# Tuning a nanobody against sulfiredoxin

Target, sulfiredoxin: MGLRAGGALGRAGADRGAREGPGPGGGAQGGSIHSGCIAAVHNVPMSVLIRPLPSVLDPAKVQSLVDTIRENPDSVPPIDVLWIKGAQGGDYFYSFGGCHRYAAYQQLQRETIPAKLVQSTISDLRVYLGSSTPDLQ

Starting nanobody, numbered sequentially along the chain: QVQLQESGGGLVQAGGSLRLSCTTSGFTSSILSMSWFRQAPGEEREFVGRILLFIGSTRYADSVKGRFTISRDNAKNTFYLQMNSLKTEDTAVYYCAARKPGEPYYYWGQGTQVTVSS

All structures and binding outcomes here are computed predictions, and none has been measured.

1. Is the Leu52Gln/Ser57Phe mutant predicted to bind less or more avidly than the starting design? Less avidly, so the starting design remains the current lead. Binder Leu52 rests against target Trp83, Asp91 and Phe93, while Ser57 only grazes Trp83. The mutant cannot be placed reliably. A polar amide may suit that aromatic patch poorly, but either substitution could be responsible.

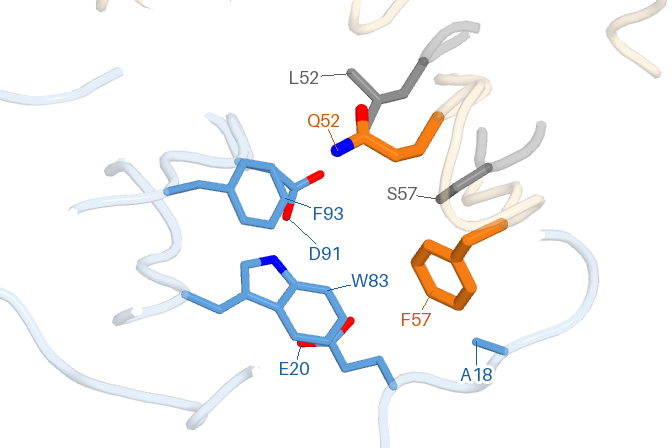
Leu52Gln and Ser57Phe near target Trp83, Asp91 and Phe93, with old side chains gray, new ones orange and target residues blue. In every panel, a dashed line is a polar contact in that particular model; the text goes by what most predictions agree on, which may be fewer bonds.

2. Does Pro104Phe leave predicted affinity intact? No, it actually rises greatly, and this mutant becomes the current lead. In the binder's CDR3 loop, proline made no lasting contact, whereas phenylalanine reaches target Ile50, Tyr92 and Leu136. Covering this hydrophobic patch probably explains the gain, although the binder also shifts and brings its Phe47 against target Gln88.

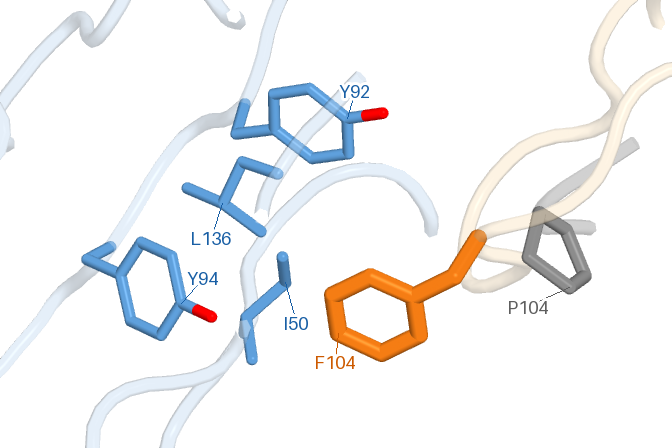
Pro104Phe with target Ile50, Tyr92, Tyr94 and Leu136.

3. Does Arg50Lys with Arg59Tyr disrupt the modelled association? Yes, it weakens. Lys50 keeps the salt bridge to target Asp91 but lies near the similarly charged target Lys85. Tyr59 leans on target Trp83, giving up arginine's salt bridge to Asp91, and binder Phe47 loses its contacts. Poorer charge pairing is a plausible cause.

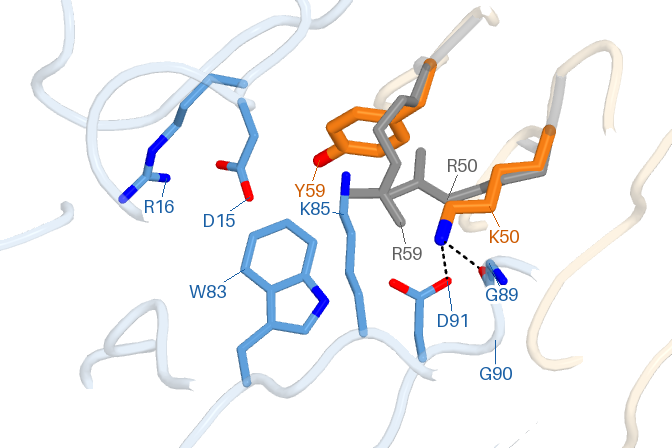
Arg50Lys and Arg59Tyr near target Trp83, Lys85 and Asp91, with the old binder overlaid on the new pose.

4. Is Leu52Arg with Pro101Gln predicted to improve on the current lead? No, it is a long step backward. Binder Leu52 lay against target Trp83, Asp91 and Phe93, and Pro101 against target Ser47 and Val48. No dependable pose emerges, so it is only an inference that long polar side chains fit these sites badly.

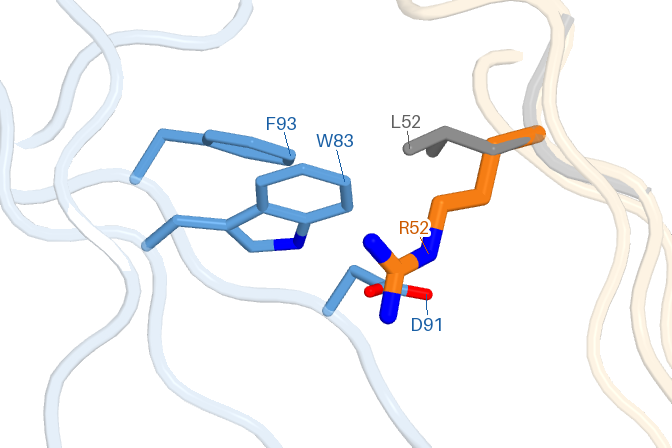
Leu52Arg near target Trp83, Asp91 and Phe93, with the mutant overlaid on the earlier pose.

5. Is the Tyr106Phe mutant expected to bind more tightly than the current lead? No, far less tightly. Binder Tyr106 only brushes target Gln88, Gly89, Gly90 and Gln137, yet removing its hydroxyl leaves the binder's placement uncertain. Such light contacts do not explain so large a loss.

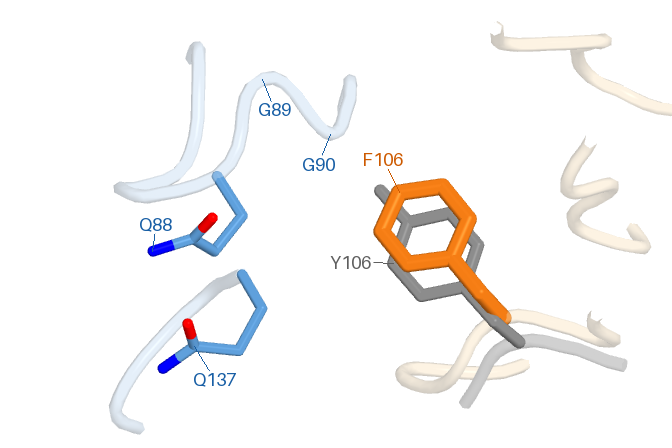
Tyr106Phe with target Gln88, Gly89, Gly90 and Gln137.

6. Should we expect the Arg99His/Tyr106Gln mutant to bind less or more avidly than the current lead? Much less avidly. His99 keeps arginine's hydrogen bond to the backbone of target Asp91, and Gln106 adds one to the backbone of target Gln88. However, the pose moves: binder Leu32 and Ser33 gain contacts while Phe47 and Pro101 lose some. The new interactions apparently fail to repay the rearrangement.

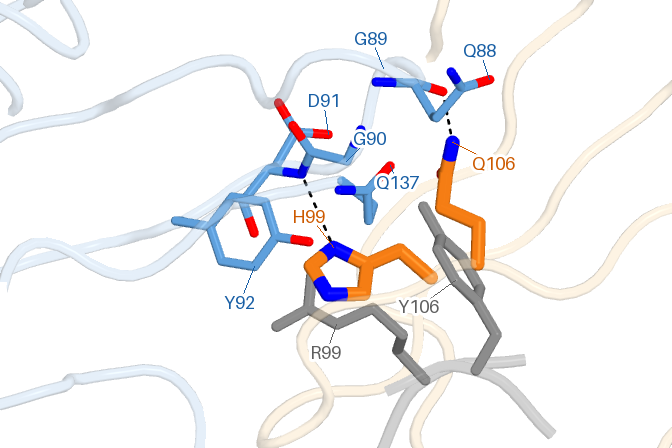
Arg99His and Tyr106Gln with target Gln88, Gly90, Asp91 and Tyr92.

7. Does Leu52Gln with Gly102Pro leave computed affinity intact? No, it drops sharply, and no trustworthy pose is found. Binder Gly102 shared a backbone hydrogen bond with target Ser47. Proline, rigid and lacking an amide hydrogen, could prevent that bond, while glutamine may again spoil leucine's fit against target Trp83 and Phe93.

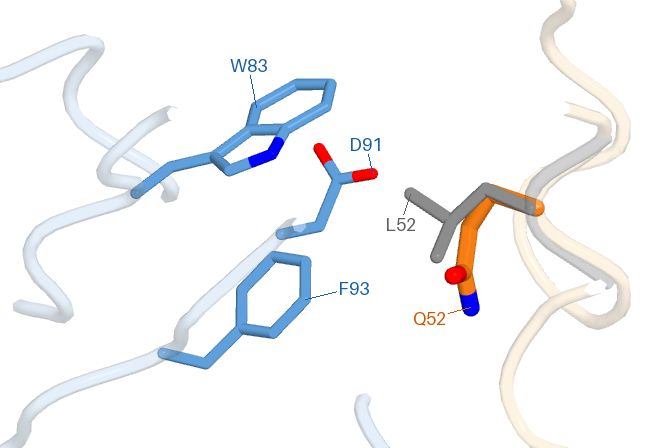
Leu52Gln near target Trp83, Asp91 and Phe93, with the mutant overlaid on the earlier pose.

8. Does Leu32Trp with Leu52Val disrupt the predicted association? Yes, severely. In CDR1, Trp32 keeps leucine's contact with target Val48 and adds Asp91 and Phe93. The shorter Val52 loses target Trp83 and scarcely reaches Asp91 or Phe93, and binder Pro101 leaves Val48. Extra bulk at one position seems not to replace packing lost at others.

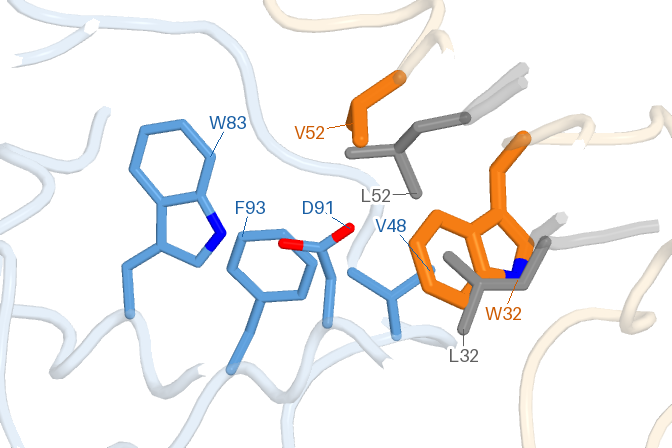
Leu32Trp and Leu52Val with target Val48, Trp83, Asp91 and Phe93.

9. Is Arg99Gln predicted to be an improvement on the current lead? No, it is a major setback. Glutamine preserves the hydrogen bond to the target's Asp91 backbone, but sits against Gly90 and Asp91 instead of Tyr92. Binder Phe47 and Pro101 also lose contacts, which may outweigh those gained by Leu32 and Arg50.

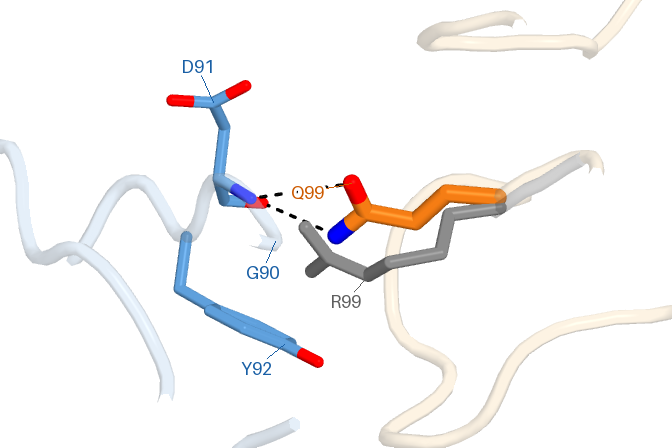
Arg99Gln near target Gly90, Asp91 and Tyr92, with the old binder overlaid on the new pose.

10. Does the Tyr106Lys mutant bind more tightly than the current lead in the prediction? No, much less tightly. Lysine finds no stable partner, the binder shifts, and its Phe104 comes away from target Ile50 and Tyr92. Position 106 may therefore help orient CDR3 even when it makes little contact itself.

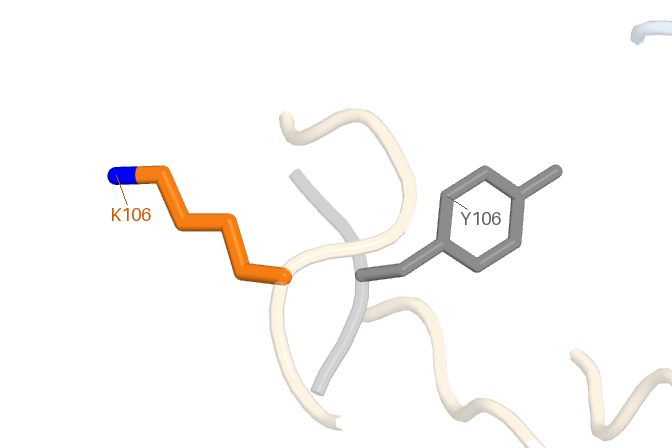
Tyr106Lys, with the old binder overlaid on the new pose and no target residue near enough to draw.

11. Is the Ser33Thr/Gly102Arg mutant computed to bind less or more avidly than the current lead? More avidly, and both substitutions carry forward. Where glycine bonded to target Ser47, Arg102 lies against that residue and hydrogen-bonds to the backbones of Met46, Ser47 and Leu49. Arginine suits exposed carbonyls at a helix end. Thr33 merely skims target Asp91, though neither substitution is tested alone.

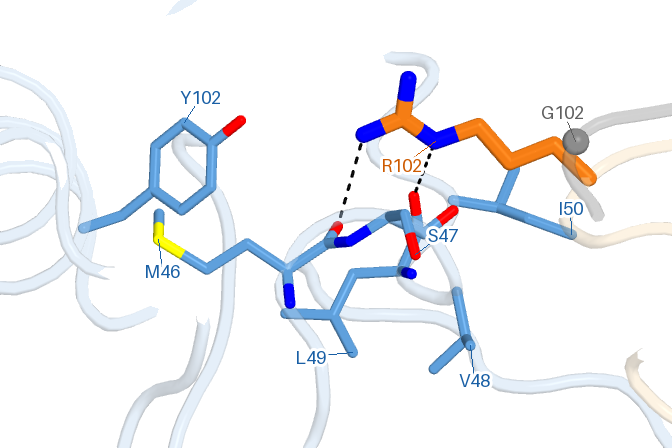
Gly102Arg with target Met46, Ser47, Val48, Leu49 and Ile50.

12. Does Arg99Gln with Tyr106Phe leave predicted affinity intact? No, it actually increases, making this mutant the current lead. Gln99 trades target Tyr92 for Gly90 and keeps its bond to the Asp91 backbone. Phe106 settles against target Gln88, Gly90 and Gln137, while binder Phe104 gains a backbone hydrogen bond to Tyr92 and contact with Pro134. Each substitution did badly alone, so they may depend on each other, on the newly present Thr33 and Arg102, or on both.

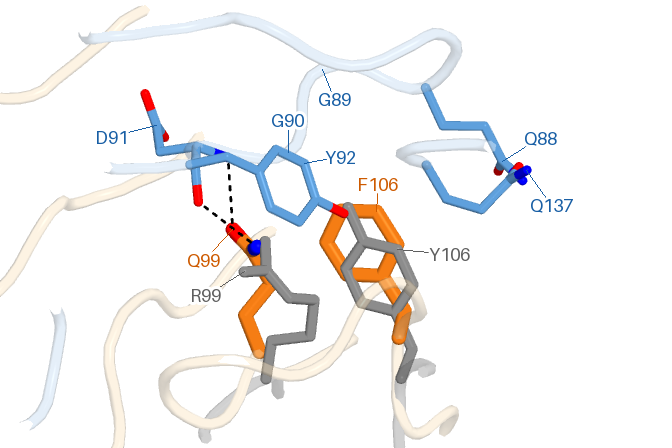
Arg99Gln and Tyr106Phe with target Gln88, Gly90, Asp91, Tyr92 and Gln137.

13. Does Gln99Arg with Phe104Pro disrupt the modelled association? Yes, badly. Arg99 regains target Tyr92, but Pro104 surrenders all of phenylalanine's contacts with target Tyr92, Pro134, Leu136 and Gln137. Binder Phe106 also loses target Gly90 and Gln137. This fits an anchoring role for Phe104, although Arg99 may share the blame.

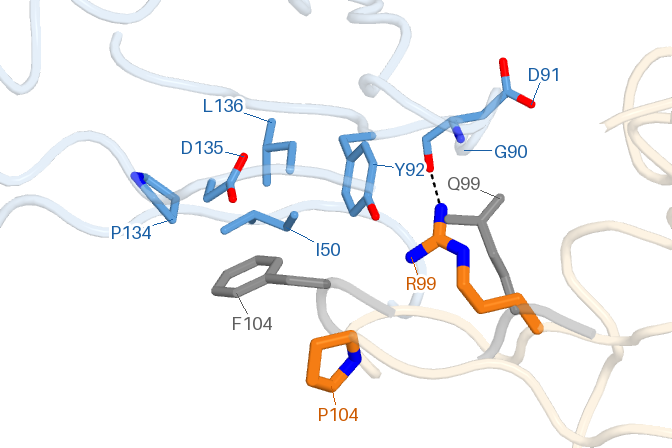
Gln99Arg and Phe104Pro with target Asp91, Tyr92, Pro134 and Leu136.

14. Is Phe54Tyr predicted to improve on the current lead? No, it falls far behind. This CDR2 ring still touches target Val44, Pro45 and Phe93, but no longer Val48. A hydroxyl may be costly in this nonpolar patch, though the small change in contacts hardly accounts for the size of the loss.

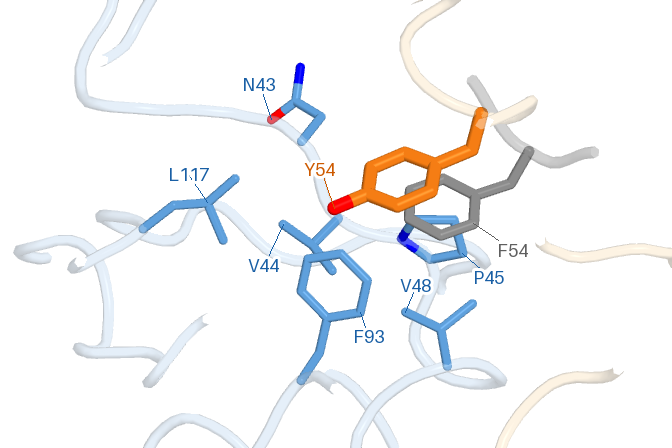
Phe54Tyr with target Val44, Pro45, Val48 and Phe93.

15. Is the Leu32Trp/Phe106Ser mutant expected to bind more tightly than the current lead? No, far less tightly. Binder Leu32 touched target Val48 and Phe93, and Phe106 covered target Gln88, Gly90 and Gln137. The pose changes, and neither replacement holds a contact. Tryptophan may be too large for its site, serine too small, or both.

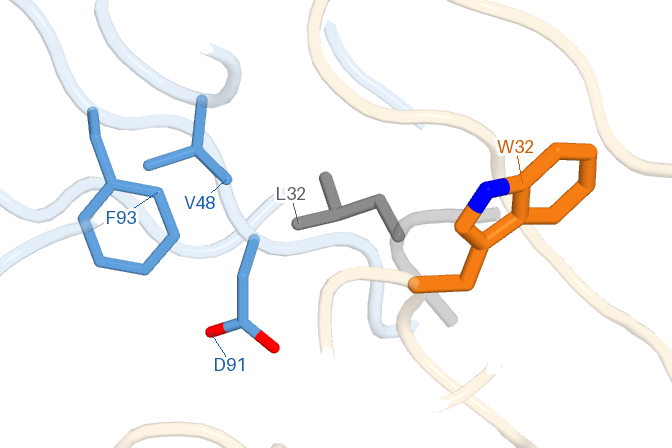
Leu32Trp with target Val48, Asp91 and Phe93.

16. Is the Phe54Ile/Pro101Val mutant predicted to bind less or more avidly than the current lead? Much less avidly. Ile54 retains target Pro45, Val48 and Phe93 but misses Val44. Val101 touches Val48 as proline did, yet neighbouring Arg102 loses target Ile50. Both replacements are hydrophobic, which suggests that ring shape or loop stiffness also matters.

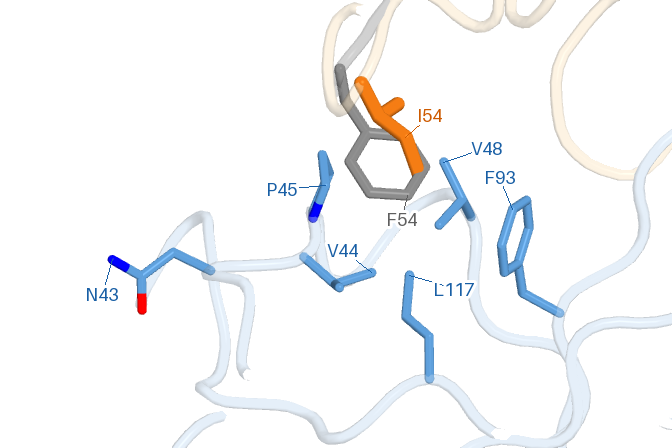
Phe54Ile with target Val44, Pro45, Val48 and Phe93.

17. Does Arg102Tyr with Tyr105Glu leave computed affinity intact? No, it falls steeply. The binder's new Tyr102 bonds to the backbone of target Leu49 but loses arginine's bonds to Met46 and Ser47. Glu105 gives up tyrosine's faint contact with target Tyr92 and Gln137, and binder Phe104 loses its backbone bond to Gln137. The thinner hydrogen-bond network is a likely cause.

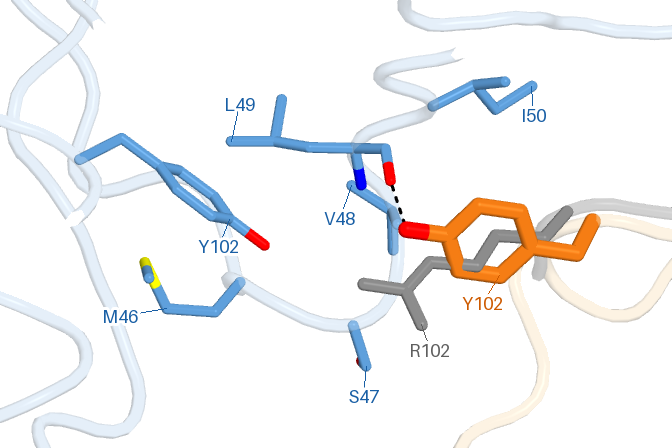
Arg102Tyr with target Met46, Ser47, Leu49 and Ile50.

The best design overall is mutant 12, which carries Ser33Thr, Arg99Gln, Gly102Arg, Pro104Phe and Tyr106Phe. It is predicted to bind far better than the starting nanobody, and its interface is modelled with confidence.

Final sequence: QVQLQESGGGLVQAGGSLRLSCTTSGFTSSILTMSWFRQAPGEEREFVGRILLFIGSTRYADSVKGRFTISRDNAKNTFYLQMNSLKTEDTAVYYCAAQKPREFYFYWGQGTQVTVSS

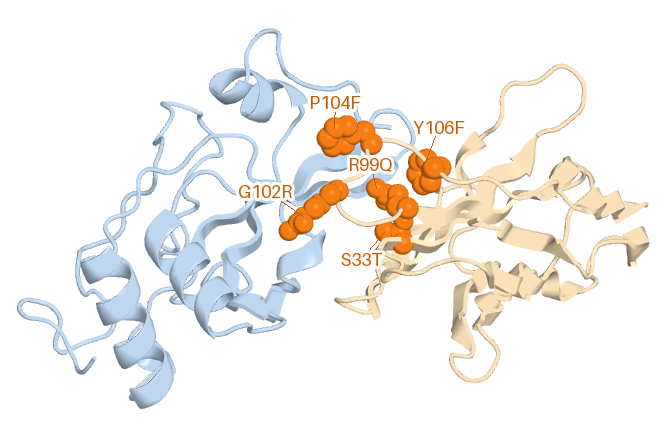
The final complex, with the target pale blue, the binder pale orange and side chains that differ from the start as orange spheres.

Against sulfiredoxin, the predictions favor an aromatic side chain at binder position 104, reaching target Tyr92 and Leu136. Phenylalanine there is the only substitution shown to help by itself. They also favor Arg102, introduced alongside Thr33, as a hydrogen-bond donor to the target backbone around Ser47. Gln99 and Phe106, which meet the target loop around Gly90, are best kept together and in that background.

Elsewhere, the predictions favor keeping the binder's nonpolar Leu32, Leu52, Phe54 and Pro101 on the surface formed by target Val44, Val48, Trp83 and Phe93, with binder Arg50 and Arg59 pairing with target Asp91. They disfavor tyrosine at binder position 54 and lysine at 106. On the weaker evidence of paired substitutions, they also argue against polar or shorter side chains at 52, tryptophan at 32, and proline or tyrosine at 102.